# Nanobody mutations at a helix-and-loop site on arsenate reductase

Target, arsenate reductase: MTTVYGLKNCDTCKKATKWLDRFGVAYTFVDYREHTPAPDTLLEWAGKAGGFDALINKSSTTWRQLPDNKKTPGSEAEWKLLLREYPQLIRRPVVLTDDGTLSQGFSDNGFKARFAVG

Starting binder, a 125-residue nanobody (VHH): EVQLVESGGGLVQPGGSLRLSCAASGFTLRYYIMAWFRQAPGKEREGVSGIRAYDGTTYYADSVKGRFTISSDNAKNTVYLQMNSLRPEDTAVYYCARPSGPPGNPLDPEYYGYWGKGTLVTVSS

The site centers on a short target loop, G50 and G51. Helical residues L43, E44, G47 and K48 precede it, and F52, D53 and A54 follow it. Target K58, E76 and R91 lie nearby.

In the starting model, the binder's CDR1 runs along this loop, with backbone-to-backbone hydrogen bonds from Y31 to target G51 and from I33 to target G50, while T28 hydrogen-bonds to target E76. In CDR2, R52 and Y54 rest on the helix that carries target K48. In CDR3, R98 forms a salt bridge with target D53, and P103 sits against target A54.

All structures and binding outcomes here are computed predictions, and none comes from an assay. Residues are numbered sequentially along each chain, not by an antibody scheme. Every mutation is in the binder, and each mutant is compared with its parent, the best design up to that point.

## Mutant 1: I33→N

Applied to this binder, I33→N is predicted to be roughly neutral for binding. Like the isoleucine, N33 in CDR1 lies against target G50 and makes a backbone hydrogen bond with it. That bond needs no side-chain atoms, which probably explains why a polar residue can stand in for a hydrophobic one of similar size. The starting design remains the parent.

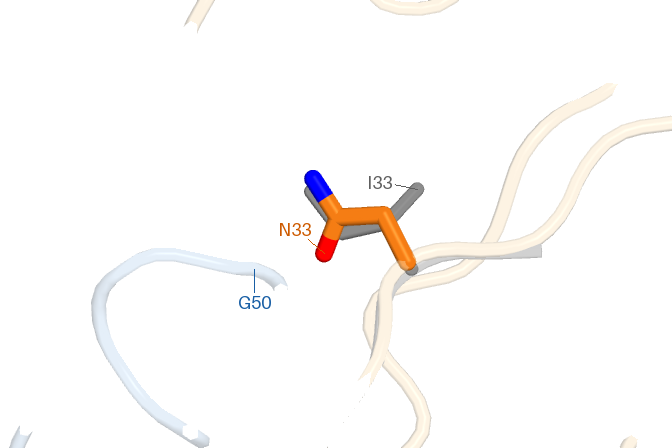
I33→N beside target G50, with the old side chain in gray, the new one in orange and the target in blue. Here and below, any dashes link polar atoms that lie close in one sampled model; the text follows the consensus of the predictions, so the two can differ.

## Mutant 2: Y31→H, P99→V, S100→A, G101→R

When these four mutations are modeled, the complex is strongly destabilized. In the parent, Y31 of CDR1 contacts target L43, G47, F52 and E76, while CDR3 residues 99 to 101 only skim the surface around target D53. The mutant has no reliable placement on the target. Loss of the tyrosine is a plausible cause, but this mutant cannot separate the four changes, and none is kept.

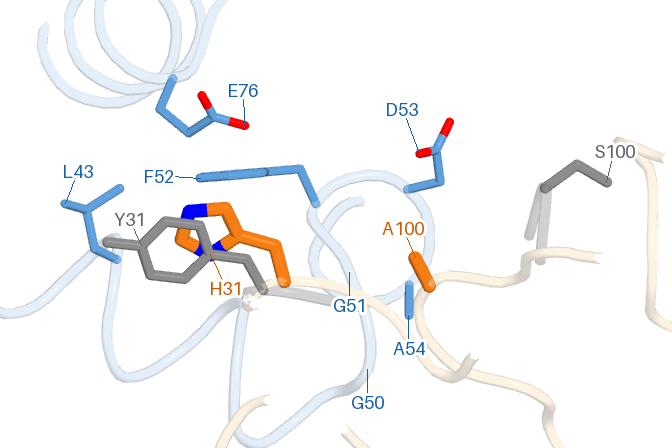
Y31→H and S100→A laid onto the parent's pose, with target L43, G50, G51, F52, D53, A54 and E76.

## Mutant 3: L29→I, P99→I, S100→A, P109→T

Here L29→I, P99→I, S100→A and P109→T are examined together, and predicted binding is diminished. In CDR3, I99 keeps the proline's faint contact with target G50 but not with D53, and A100 grazes target D53 and K58 as the serine does. Binder positions 29 and 109 make no lasting contact before or after.

Although unmutated, binder Y31 loses its packing against target F52. This suggests that changes outside the main contacts can shift how CDR1 sits. The parent stays.

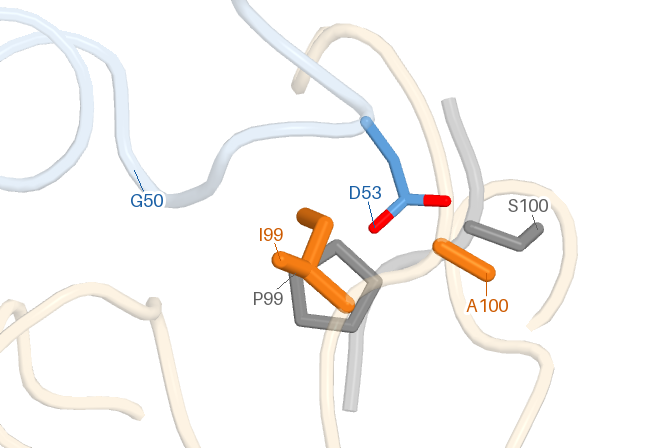
S100→A and P99→I near target G50 and D53.

## Mutant 4: P102→A

In this model, P102→A appears to leave the binder much worse at binding the target. P102 in CDR3 only brushes target D53, A54 and R91, yet the alanine mutant cannot be placed with confidence. Such light contacts do not explain the size of the loss. Proline restricts its own backbone, so it may hold CDR3 in a shape that fits the site. P102 is retained.

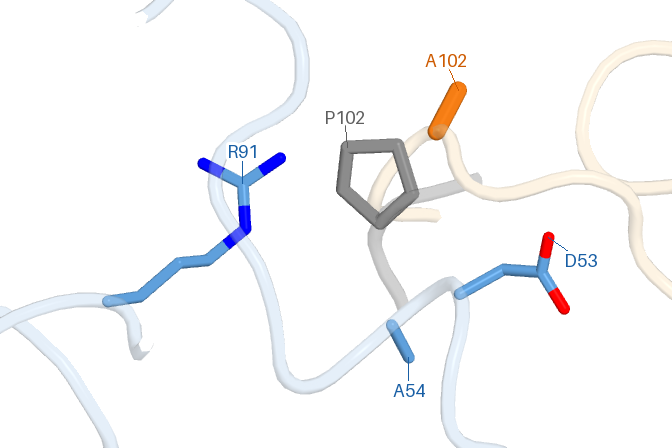
P102→A laid onto the parent's pose, with target D53, A54 and R91.

## Mutant 5: P103→D

P103→D is predicted to be highly detrimental to binding. The proline ring in CDR3 rests on target A54, whereas the aspartate mutant has no well-defined bound position. A carboxylate is a poor partner for an alanine methyl group, and the loop also loses a backbone restraint. Either effect could contribute, and the mutation is dropped.

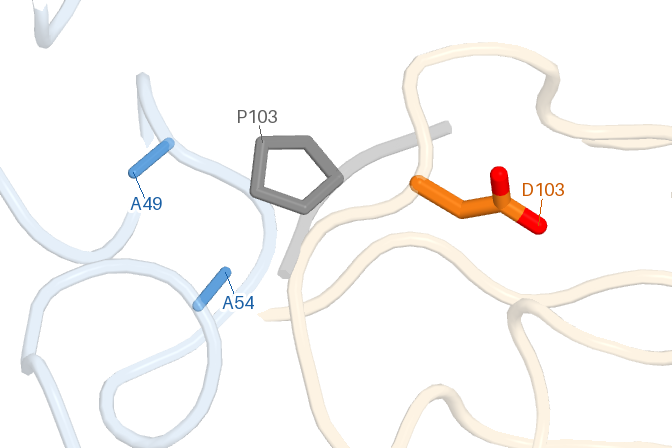
P103→D with target A49 and A54.

## Mutant 6: Y31→D

When Y31→D is modeled, the complex is severely destabilized. The tyrosine spreads across target L43, G47, F52 and E76, and with aspartate no dependable arrangement emerges. The short, charged side chain probably cannot cover this largely nonpolar patch, and it may also repel target E76. Y31 stays.

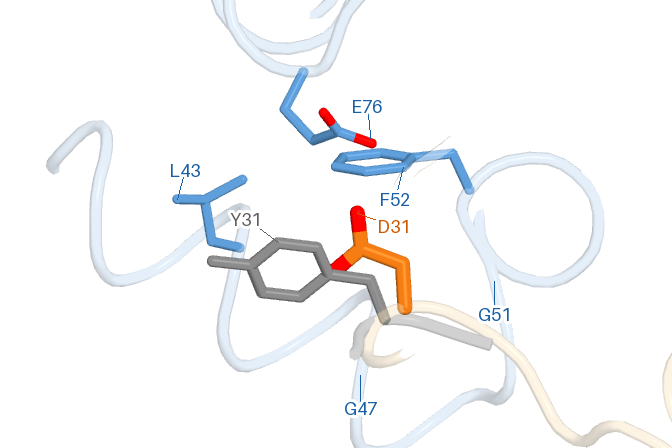
Y31→D laid onto the parent's pose, with target L43, G47, G51, F52 and E76.

## Mutant 7: Y31→H

Here Y31→H is examined alone, and predicted binding is greatly diminished. The tyrosine's contacts around target L43 and F52 give way to an uncertain placement of the binder. Histidine is aromatic but smaller and more polar, so a ring alone seems insufficient. This mutation would be enough to account for mutant 2, though it leaves the effects of that mutant's CDR3 changes unknown. The parent is unchanged.

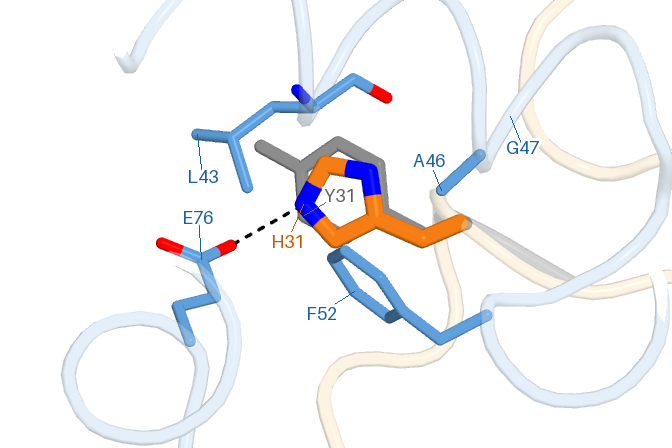
Y31→H among target L43, A46, G47, F52 and E76.

## Mutant 8: Y32→L

In this model, Y32→L appears to leave the binder far less able to bind. Y32 in CDR1 lies against target G51, and the leucine mutant finds no convincing fit. Glycine leaves the target's backbone exposed, and a flat ring may cover that surface better than a branched aliphatic group. Y32 is retained.

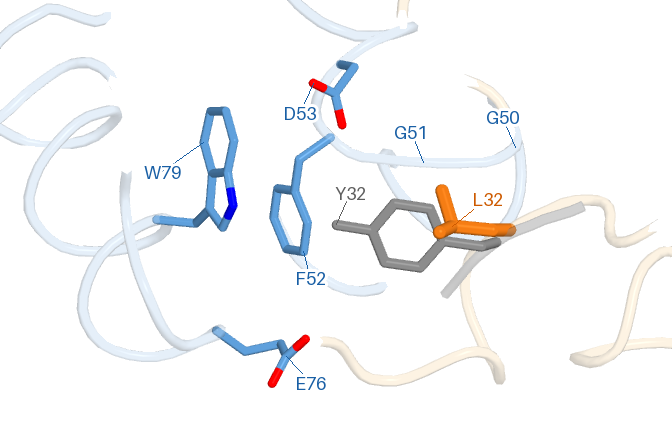
Y32→L laid onto the parent's pose, with target G50, G51, F52, D53, E76 and W79.

## Mutant 9: Y54→S

Applied to this binder, Y54→S is predicted to be very damaging to binding. Y54 in CDR2 lies across target E44, G47 and K48, which share one face of a helix. With serine, the binder's position becomes unreliable. The glycine probably leaves a shallow hollow between the two long side chains, which a ring can fill and serine cannot. The mutation is dropped.

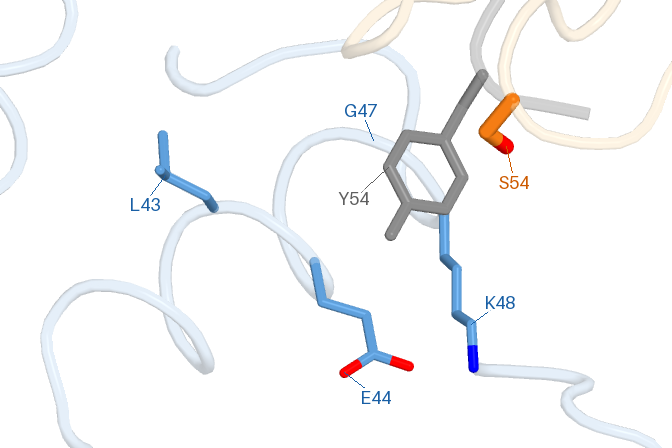
Y54→S against target L43, E44, G47 and K48.

## Mutant 10: Y31→W

When Y31→W is modeled, the stability of the complex is essentially unaffected. W31 keeps the packing against target L43 and F52 and the backbone hydrogen bond to target G51. It loses the contact with target G47, and a hydrogen bond replaces the packing against target E76. Set beside the aspartate and histidine results, this suggests that the patch needs a large aromatic surface. With no clear gain, the parent keeps Y31.

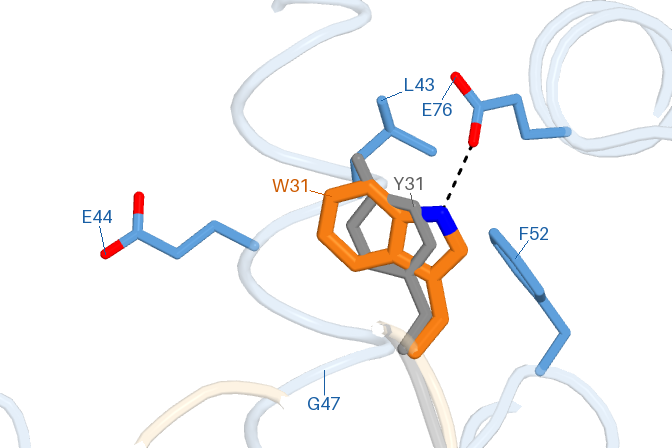
Y31→W among target L43, E44, G47, F52 and E76.

## Mutant 11: Y31→N

Here Y31→N is examined, and predicted binding falls sharply. The ring that covers target L43 and F52 is gone, and no trustworthy complex results. Asparagine is about the size of aspartate but neutral, so repulsion from target E76 is unlikely to be the whole explanation for mutant 6. Lost packing fits both results. The parent stays.

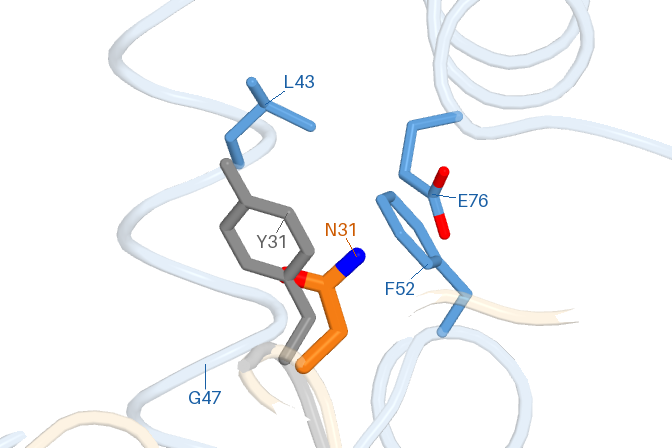
Y31→N laid onto the parent's pose, with target L43, G47, F52 and E76.

## Mutant 12: Y31→D, I33→Q, R52→E, P102→H

In this model, the four mutations together appear to leave the binder much worse at binding. They alter Y31, the I33 contact with target G50, the R52 contact with target K48, and a CDR3 proline, and the mutant has no settled position. E52 could in principle pair with target K48, but Y31→D is so damaging alone that the other changes cannot be judged. None is carried forward.

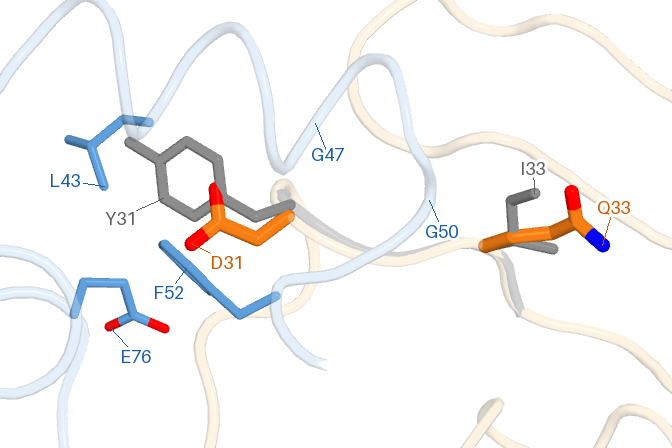
Y31→D and I33→Q laid onto the parent's pose, with target L43, G47, G50, F52 and E76.

## Mutant 13: Y31→H, S100→A, G101→F, P103→V

This combination is predicted to be strongly detrimental to binding. In the parent, S100 and G101 graze the region around target D53, and P103 rests on target A54. The mutant's placement is too uncertain to assign new contacts. Y31→H could account for the loss, and the more hydrophobic CDR3 does not rescue it. The starting design is still the parent.

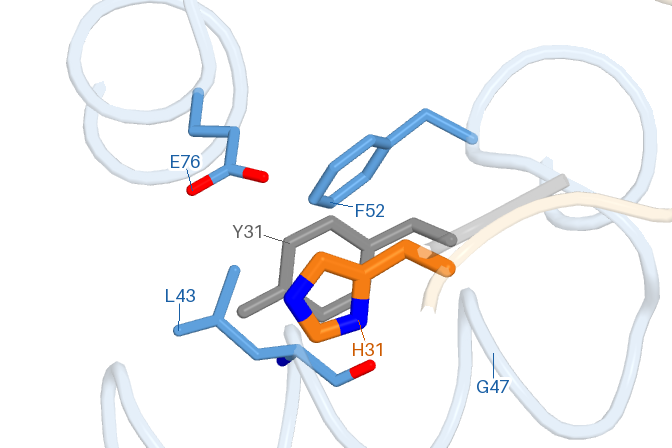
Y31→H in this mutant, with target L43, G47, F52 and E76.

## Mutant 14: L29→I, I33→N, T57→I, P99→L

When these four mutations are modeled, the complex is stabilized. L99 in CDR3 now packs against target G50, which the proline only brushes. N33 preserves its backbone hydrogen bond and packing with that glycine, while positions 29 in CDR1 and 57 in CDR2 still make no lasting contact. Binder R52, itself unmutated, gains a hydrogen bond to the backbone of target K48.

Leucine branches farther from the backbone than the valine and isoleucine tried at position 99, which may help it reach the glycine loop. However, all three come with other mutations, and only I33→N has been modeled alone, with a neutral result. The gain therefore belongs to the set, and this mutant becomes the parent.

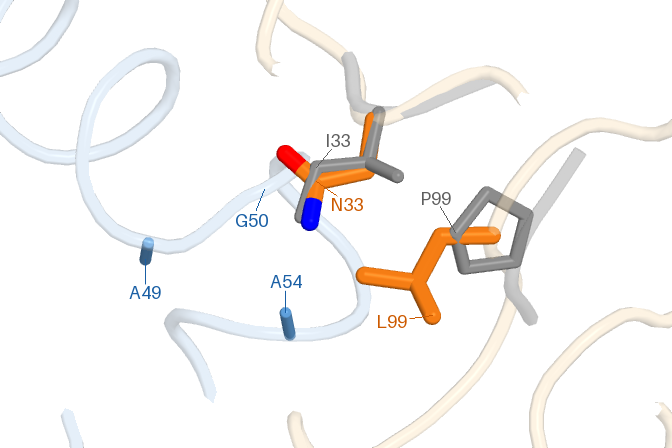
I33→N and P99→L near target A49, G50 and A54.

## Mutant 15: Y31→F, Y54→H, L99→Y, P102→R

Here Y31→F, Y54→H, L99→Y and P102→R are examined, and predicted binding is greatly diminished. The mutant replaces both tyrosines that lie on the target's G47 helix, the leucine on target G50 and the proline near target A54. No credible bound arrangement remains. Binder positions 54 and 102 are each sensitive to a single mutation, so this result does not show that Y31 needs its hydroxyl. Mutant 14 remains the parent.

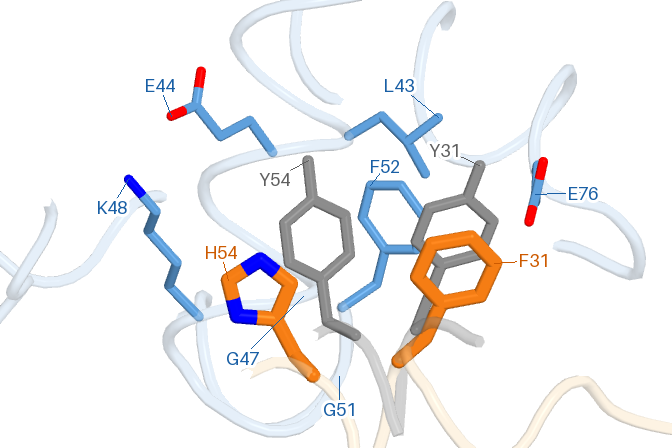
Y31→F and Y54→H with target L43, E44, G47, K48, G51, F52 and E76.

## Mutant 16: G101→A

In this model, G101→A appears to leave the binder better at binding the target. The glycine in CDR3 lightly touches target D53 and A54, and the alanine only grazes A54. The larger changes are in its neighbors: binder P102 now packs against target A54 and R91, while P103 gives up its packing on A54. Alanine allows fewer backbone conformations than glycine, so the gain may come from reseating the loop. The mutation is kept.

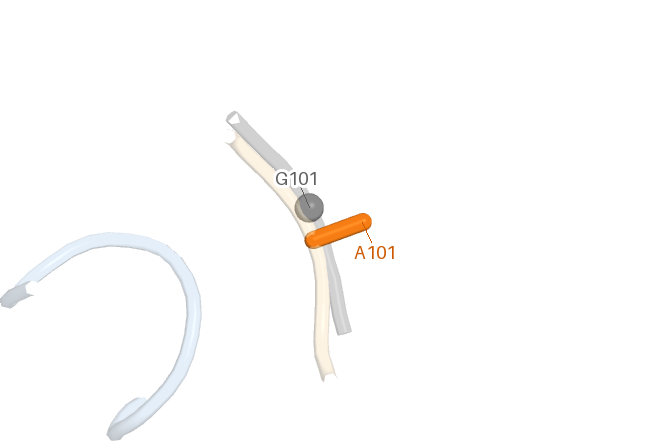
G101→A, with no target residue close enough to be drawn.

## The resulting design

The best design is mutant 16: EVQLVESGGGLVQPGGSLRLSCAASGFTIRYYNMAWFRQAPGKEREGVSGIRAYDGITYYADSVKGRFTISSDNAKNTVYLQMNSLRPEDTAVYYCARLSAPPGNPLDPEYYGYWGKGTLVTVSS

It carries L29→I, I33→N, T57→I, P99→L and G101→A. It is predicted to bind far better than the starting design, although confidence in its modeled interface is only moderate.

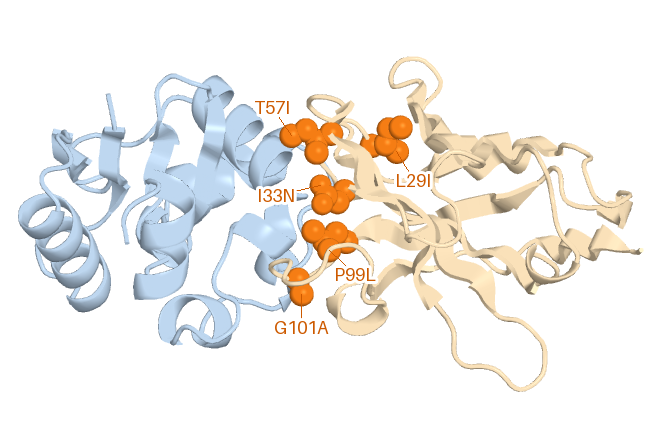
The whole final complex, with the target in pale blue, the binder in pale orange and the side chains that differ from the start as orange spheres.

## What this target wants from a binder

The predictions favor a binder that pairs its backbone at positions 31 and 33 with the target's G50–G51 loop and surrounds that pairing with aromatic rings. Position 31 suits tyrosine or tryptophan, against target L43 and E76. Tyrosine is also favored at 32, on target G51, and at 54, across target E44, G47 and K48. Position 33 accepts either isoleucine or asparagine.

Polar contacts flank this core: T28 to target E76, R52 to the backbone of target K48, and R98 to target D53. No single mutation tests their importance.

In CDR3, the predictions favor alanine at 101 and prolines at 102 and 103, probably for loop shape as much as for contact near target A54 and R91. Leucine at 99 adds packing on target G50, but its support comes only in combination with I29, N33 and I57.

The models disfavor small or strongly polar residues at 31, including histidine, as well as leucine at 32 and serine at 54. They also argue against replacing P102 or P103, even where the proline's contact with the target looks slight.